# Designing a helical minibinder against ribosomal protein uL10

A methionine on a helical stretch of the target, bacterial large ribosomal subunit protein uL10, sits at the middle of a long, largely hydrophobic site. The starting binder, 69 residues long, lays its two helices along this surface. All structures are predicted, and outcomes come from scoring their interfaces, not from measurement.

Target sequence: MAGENKEQQIKELHDKFLRAKAAVIADYKGLTVQELTDLRKMLRGAGIEFKIVKNTLASIASKGTPFENTSKYFAGPTSLAISYKDPVAAAKIMVSYAKKEDKLNIKAGLVEGNVIEAEEVKKLSELPSREVLLSMALASMMSPATNLVGVLHGVIRKFVYTLKAIESNKTKVGSKQ

Starting binder: SEIRDMLELNELYIRWQNLQRKLINEIEKAIESGAGDDKEAIEKIKKLMKQIKENIEKMMEIMIKLLMQ

Structure prediction before any mutation:
């Protein structure tokens, strides 16, 4: 009876590990019941499953899945934020909450089948949407500073001397393009 | 992977912002120093301009990868 219940839990967790697109592994030691409930609500609102796991069951369930190399993080009070659709959403919510409540300690994550360290989870949480990121990159290429670099590369010495001469005459240096 | 490329592009964008700020600061310092040591200031500015150009080239490579998916 008890052995069958554990086997069913392992099977269910294994199936979740196979379906997951991304996950964040965190230590929740010291969080109150209210704080855990608030976190669970925020994650549920974004379609992310929050699950407190038994480390031995999670280690067994991870075998044969992309989570296999995460088993070293299954120590202490362990929770998983599992995302089945958006690879970035779990990281954004978990990192944002950890900044607010320093008792939540992000240990690692999984994205696109790859285990990433806590530092990379933080970088992932800061990632803009694909469209926004491409727009930002394009804007950098068209900026006045970038255009100036392209034009002045061969004549920079003359440019600096010209600016110094203008400044000596109390004339403001022109705008950069 | 797409996420890895996006992470790299975002890091290069942040680096671009920092290089741009440094370039502007070095130009302002060179103007304000008057008849000081022009050669050292010019070399710093040249180095920063080269770094910005290289950074933009890397950003273009990654943008092409992302657009071709």
């Amino acid at each position: 009876m008890a052995g069958e219940n554990k086997e069913q839990q392992i099977k269910e967790l294994h199936d979740k590990f196979l379906r997951a697109k991304a996950a964040v592994i965190a230590d929740y030691k010291g969080l109150t019941v209210q704080e855990l409930t608030d976190l669970r609500k925020m994650l549920r609102g974004a379609g992310i499953e929050f699950k407190i796991v038994k480390n031995t069951l999670a280690s067994i369930a991870s075998k044969g899945t992309p989570f296999e190399n995460t088993s070293k993080y299954f120590a202490g009070p362990t929770s998983l934020a599992i995302s089945y659709k958006d690879p970035v959403a779990a990281a954004k919510i978990m990192v944002s909450y950890a900044k607010k409540e320093d008792k939540l300690n992000i240990k690692a994550g999984l994205v696109e089948g790859n285990v990433i360290e806590a530092e990379e989870v933080k970088k992932l949480s800061e990632l803009p949407s694909r469209e926004v990121l491409l727009s930002m990159a394009l804007a950098s290429m068209m900026s006045p500073a970038t255009n100036l670099v392209g034009v002045l590369h061969g004549v920079i010495r003359k440019f600096v001397y010209t600016l110094k001469a203008i400044e000596s005459n109390k004339t403001k240096v022109g705008s950069k393009q | 992977s797409e996420i890895r490329d996006m992470l790299e592009l975002n890091e290069l964008y942040i680096r671009w912002q920092n290089l741009q700020r440094k370039l502007i600061n070095e130009i302002e310092k060179a103007i304000e120093s008057g008849a000081g040591d022009d050669k050292e200031a010019i070399e710093k500015i040249k180095k920063l301009m080269k770094q910005i150009k290289e950074n933009i080239e890397k950003m273009m490579e990654i943008m092409i990868k992302l657009l071709m998916q």

Residues numbered up to 69 below are the binder's, and all higher numbers are the target's.

## The central helix and the two ends of the site

Trial 1 combines I24R, at a position with no stable target contact, and I42M, replacing an isoleucine that rests on target R157 and V160. The ranking hardly moves. Neither new side chain engages the target, which suggests that the I42 contact is dispensable. The starting design stays.

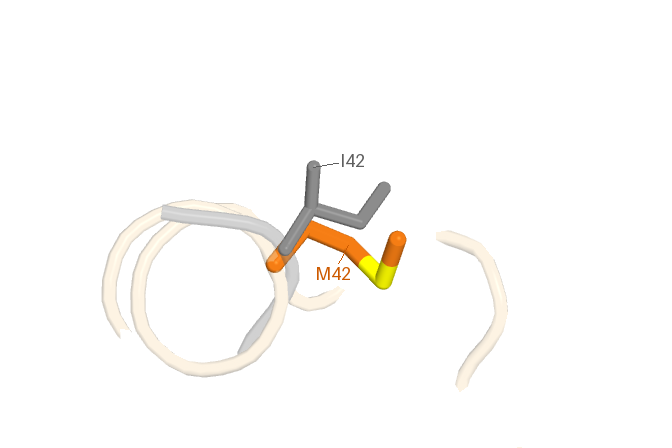
I42M, with the old binder laid onto the new pose, the old side chain gray and the new orange; target residues, blue in other close-ups, are too distant to draw. Throughout, dashed lines are the polar contacts of just the one model drawn; only those that persist from model to model count as bonds in the text.

Trial 2 makes W16H and L23F in the first helix. W16 lies against target S140 and S143 and hydrogen-bonds to T146, while L23 only grazes V149. The modelled interaction gets stronger, and both mutations are kept. H16 retains the T146 bond and adds one to the S140 backbone, F23 covers L148 and V149, and binder Q20 gains bonds to T146. Better polar fit, fuller hydrophobic packing or both could be responsible.

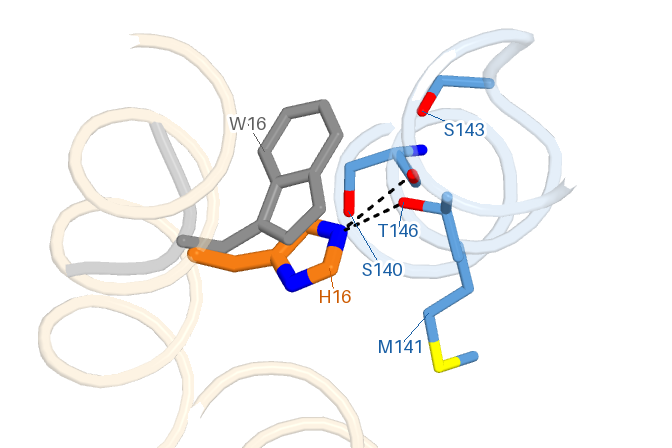
W16H beside target S140, M141, S143 and T146.

Trial 3 brings together I3F, H16T, S33Q and D38W. I3 nestles against target P87, V111 and E112, H16 bonds to S140 and T146, S33 brushes K164, and D38 meets Y161 and forms a salt bridge with K164. The variant ranks far worse and is dropped. F3 adds V88 but loses a backbone hydrogen bond to E112, T16 scarcely reaches S140, and Q33 and W38 make no lasting contact. Lost polar interactions are a plausible cause, though no single mutation can be blamed.

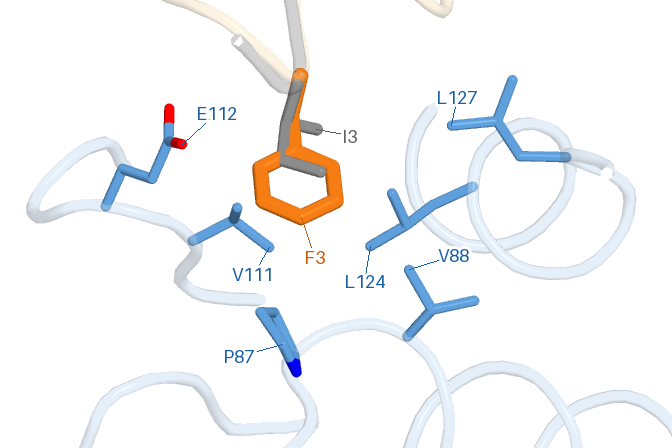
I3F among target P87, V88, V111, E112, L124 and L127.

In trial 4, I42Q replaces a side chain now touching target R157 and Y161. The result is level with the best design so far and is not adopted. Glutamine makes no steady contact, again suggesting that this position contributes little.

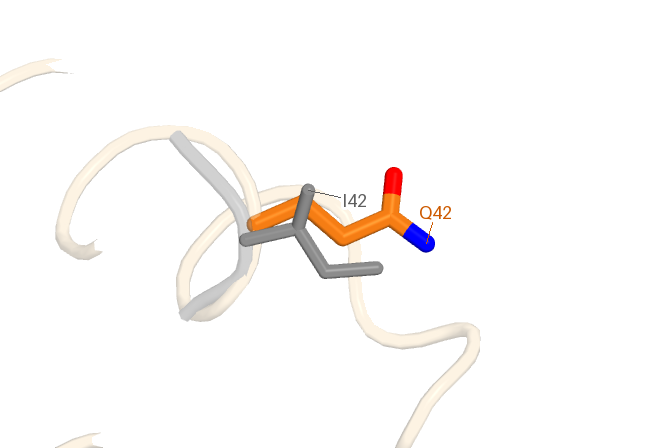
I42Q, with the old binder laid onto the new pose and no target residue near enough to draw.

## The hydrophobic stretch from target L127 to I156

Trial 5 introduces M6D and Y13E. M6 sits against target L127, R130 and L133, and Y13 against M136 and S140. The modelled interface deteriorates sharply, and the pair is discarded. The binder can no longer be placed with confidence, so its new contacts are unknown. Burying carboxylates on a mostly nonpolar surface is probably costly.

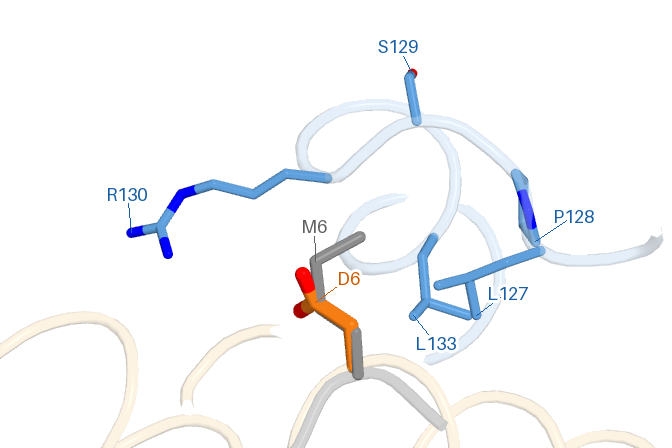
M6D, with the variant laid onto the earlier design's pose, near target L127, P128, S129, R130 and L133.

Trial 6 tests I56K, where the second helix touches the target's central methionine, M141. The mutation is predicted to strengthen binding and is carried forward. Lysine still lies against M141, presumably through its hydrocarbon stem, but no new interaction explains the gain.

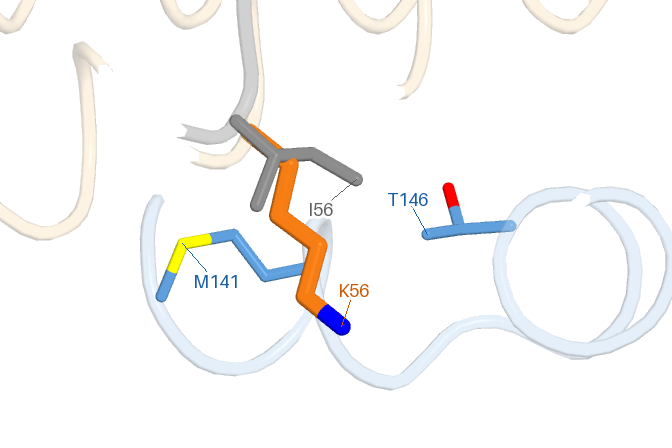
I56K beside target M141 and T146.

Trial 7, I62V, shortens a second-helix residue that has no regular target partner. Predicted binding is essentially unchanged, and I62 stays. Valine also sits clear of the target, so the missing methyl group likely matters little.

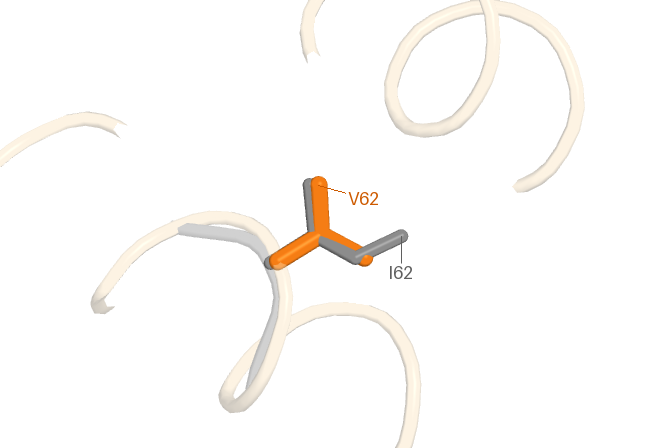
I62V, with no target residue close enough to draw.

Trial 8 makes M49Y at a methionine lying across target V149, L152 and I156. The variant is inferior by the score and is set aside. Tyrosine contacts H153 and I156, leaving V149 and L152, and binder D38 loses its salt bridge to K164. In this background, the rigid ring may shift how the helix sits.

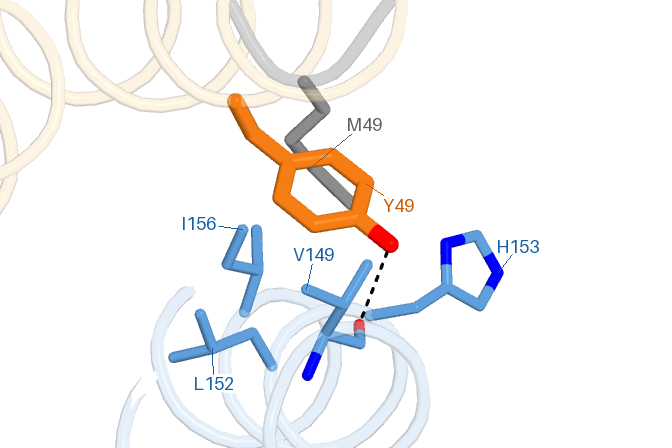
M49Y with target V149, L152, H153 and I156.

Trial 9, N10Y, enlarges a residue touching target L127 and L133. It ranks about the same, so N10 remains. The ring keeps both partners and reaches E126 and P128, showing that a broader footprint need not improve the prediction.

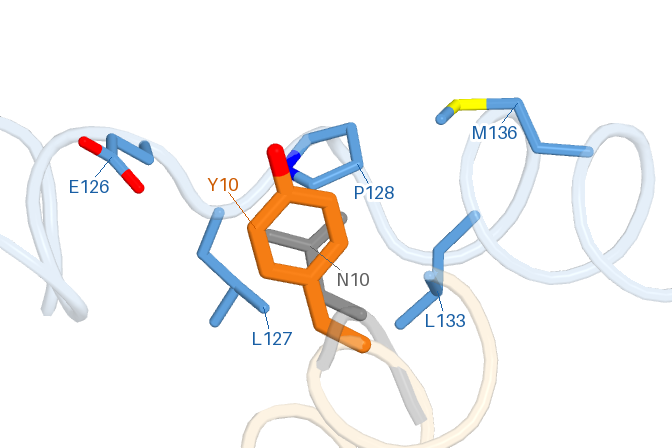
N10Y near target E126, L127, P128, L133 and M136.

Trial 10 pairs R4M with M49Y. R4 skims target E112 and N114, while M49 covers V149, L152 and I156. The modelled interaction gets weaker, and neither is kept. M4 meets N114 and I116, and Y49 holds V149 and L152 but not I156. The D38 salt bridge disappears again, making the tyrosine the likelier cause.

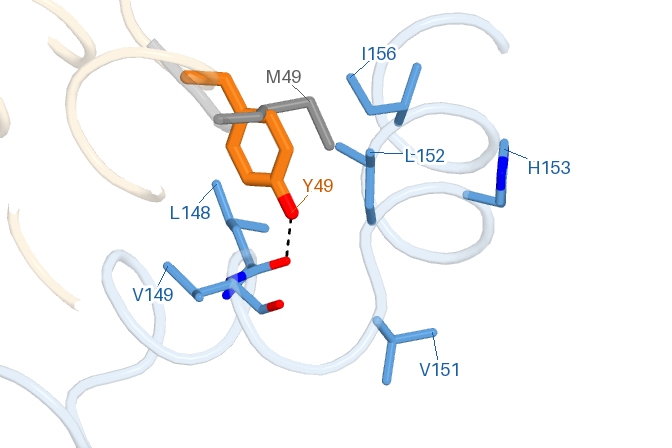
M49Y among target L148, V149, V151, L152, H153 and I156.

## Around target T146 and K164

Trial 11 combines Q20I and G36F. Q20 hydrogen-bonds to target S143 and T146 and touches A145, whereas G36 lies in the binder's loop without a target partner. The ranking holds steady, and the pair is not adopted. I20 keeps A145, and F36 finds no contact. The glutamine's bonds may only repay the cost of taking its amide out of water.

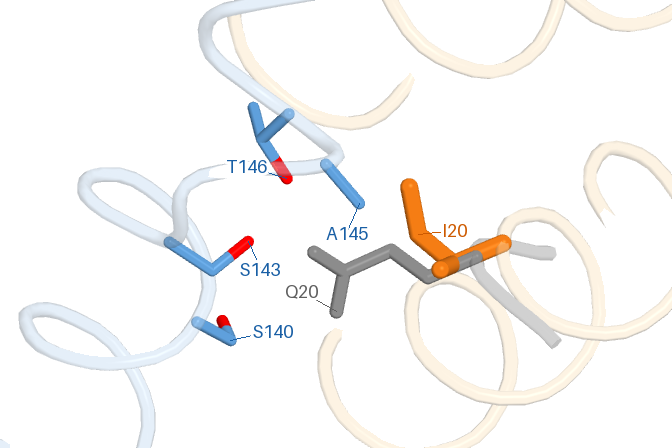
Q20I beside target S140, S143, A145 and T146.

Trial 12, D38R, reverses the charge of the residue that meets target Y161 and pairs with K164. This is predicted to weaken binding, so D38 stays. Arginine holds neither partner, and binder I45 and M49 lose I156. Repulsion from K164 may loosen this end of the second helix.

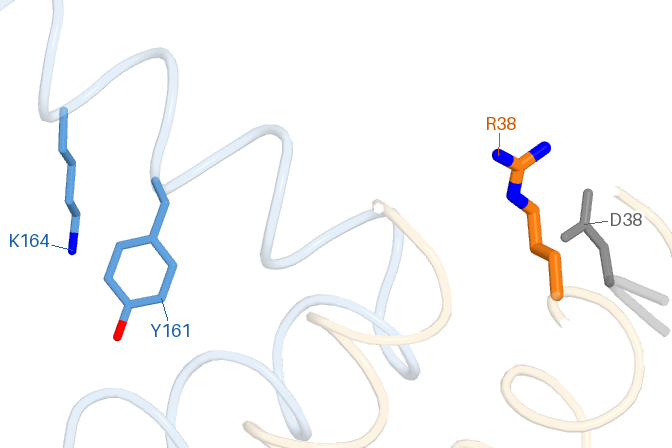
D38R with target Y161 and K164.

Trial 13 makes H16L and F23W. H16 touches target S140 and bonds to T146, and F23 rests on L148 and V149. The design ranks worse and is dropped. L16 only brushes S140, W23 keeps just L148, and binder Q20 loses a bond to T146. Leucine's side chain cannot hydrogen-bond, which may matter, but this trial alone cannot separate the mutations.

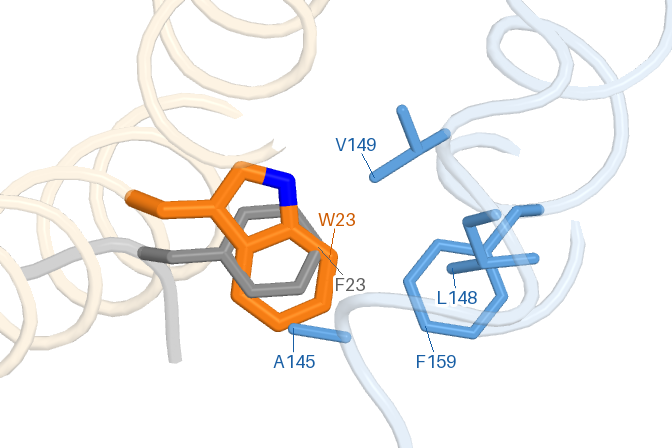
F23W near target A145, L148, V149 and F159.

Trial 14 joins E11N to Q20I. E11 forms a salt bridge with target K123 but lies near the like-charged E120, and Q20 bonds to S143 and T146. No clear change follows, and the best design so far stands. N11 leaves the interface, while I20 contacts A145 and T146. Losing an attraction and a repulsion at position 11 may roughly cancel.

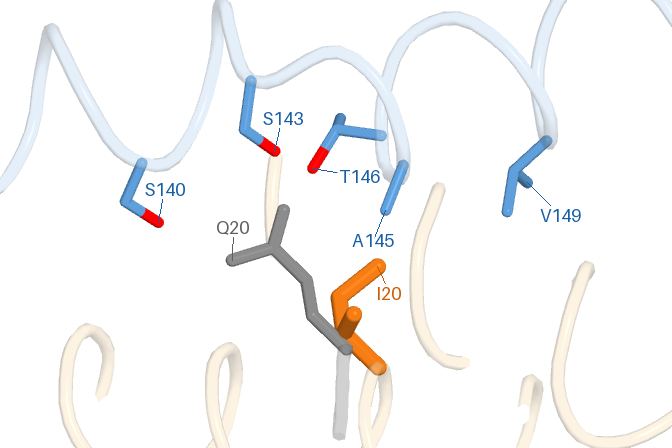
Q20I with target S140, S143, A145, T146 and V149.

## Under the binder's N-terminus

Trial 15 tries R4V, at the arginine that lightly touches target E112 and N114. The modelled interaction is about as strong as before, and R4 remains. Valine settles against N114, and binder S1 and E2 gain contacts nearby, but these peripheral additions appear to count for little.

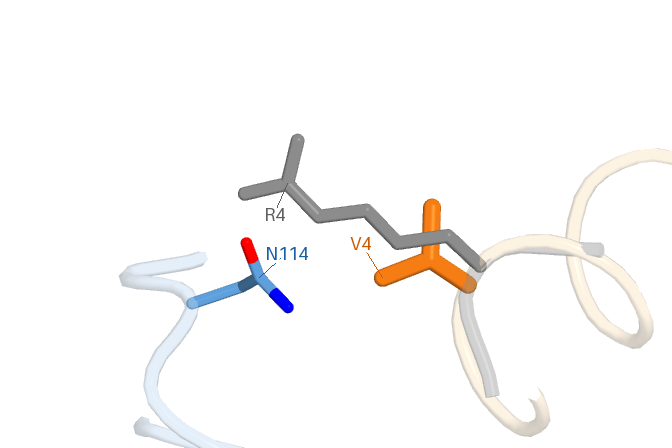
R4V beside target N114.

In trial 16, M6F replaces the methionine tucked against target L127, R130 and L133. The modelled interface deteriorates, and M6 is retained. Phenylalanine has the same partners, but binder L7 loses L124 and binder L66 loses L134. The bulkier ring may prop its neighbours away from the target.

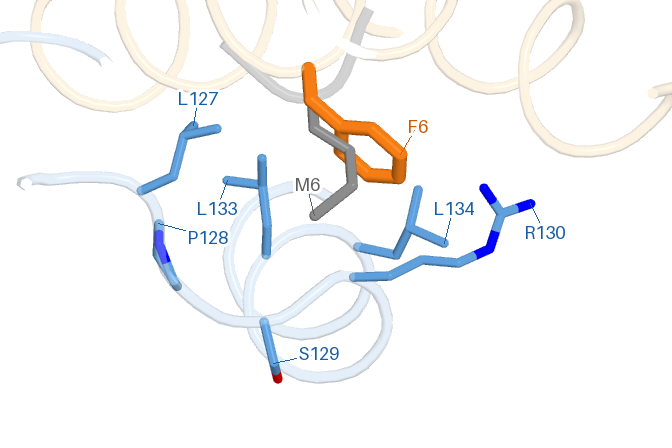
M6F among target L127, P128, S129, R130, L133 and L134.

## The helical face from target L134 to R157

Trial 17 tests F23W alone, at the ring resting on target L148 and V149. It scores on a par with the best design so far and is not kept. Tryptophan holds both partners and adds A145 and L152. Since the larger ring is tolerated, H16L, alone or in combination, probably accounts for the loss in trial 13.

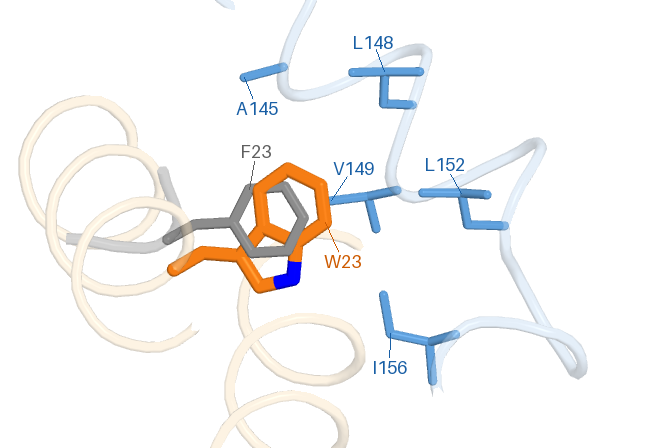
F23W with target A145, L148, V149, L152 and I156.

Trial 18 combines Q20I, K46D, M49Y and M63F. Q20 bonds to target S143 and T146, and K46 touches I156 close to the positive R157. M49 covers V149, L152 and I156, and M63 meets L134, A137, L138 and M141. The variant is superior by the score, and all four mutations are kept.

D46 now forms a salt bridge with target R157 and a hydrogen bond to H153. I20 lies on A145, T146 and V149, Y49 on V149 and H153, and F63 on L134, L138 and M141. Turning repulsion into attraction at position 46 is an appealing explanation, but neither K46D nor M63F is tested alone. M49Y ranks worse by itself, so its companions may accommodate it or simply outweigh its cost.

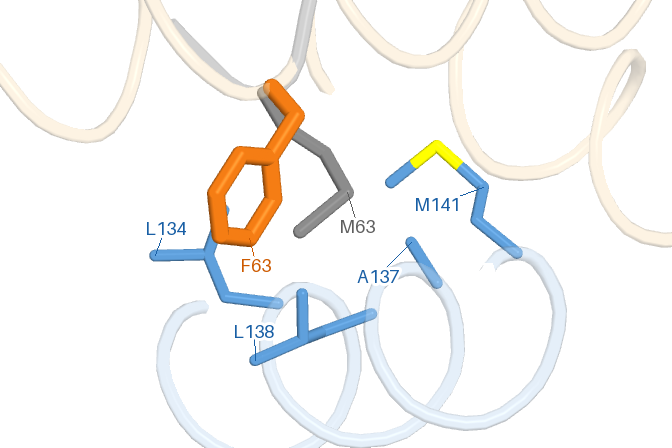
M63F beside target L134, A137, L138 and M141.

## The whole interface

The best design overall comes from trial 18 and carries W16H, Q20I, L23F, K46D, M49Y, I56K and M63F. It ranks far better than the start, and its interface is predicted with confidence.

Final binder: SEIRDMLELNELYIRHQNLIRKFINEIEKAIESGAGDDKEAIEKIDKLYKQIKENKEKMMEIFIKLLMQ

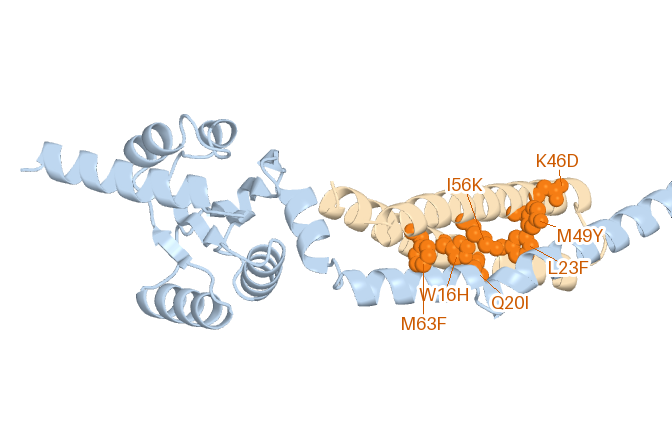
The final complex, with the target pale blue, the binder pale orange and side chains that differ from the start as orange spheres.

The predictions favor a long, mainly nonpolar binder face. Binder I3, M6, L7 and Y13 cover the target from the P87 and V111 patch to M136, with flexible methionine preferred over phenylalanine at position 6. Binder M59, M60 and F63 surround target M141, together with position 56, where lysine outranks isoleucine. An aromatic ring at position 23 suits the surface around target V149, while position 20 accepts glutamine or isoleucine.

The favored polar residues match specific target partners: a hydrogen-bonding histidine at position 16 for T146 and, as part of a combined change, aspartate at 46 for H153 and R157. Aspartate also outranks arginine at position 38 near target K164, although that salt bridge is absent from the final model.

The models disfavor acidic residues placed together at binder positions 6 and 13, variants that lose the hydrogen bond from position 16, and tyrosine at 49 without its accompanying mutations. Extra contacts at positions 4 and 10, like the substitutions tried at 42 and 62, bring no predicted gain.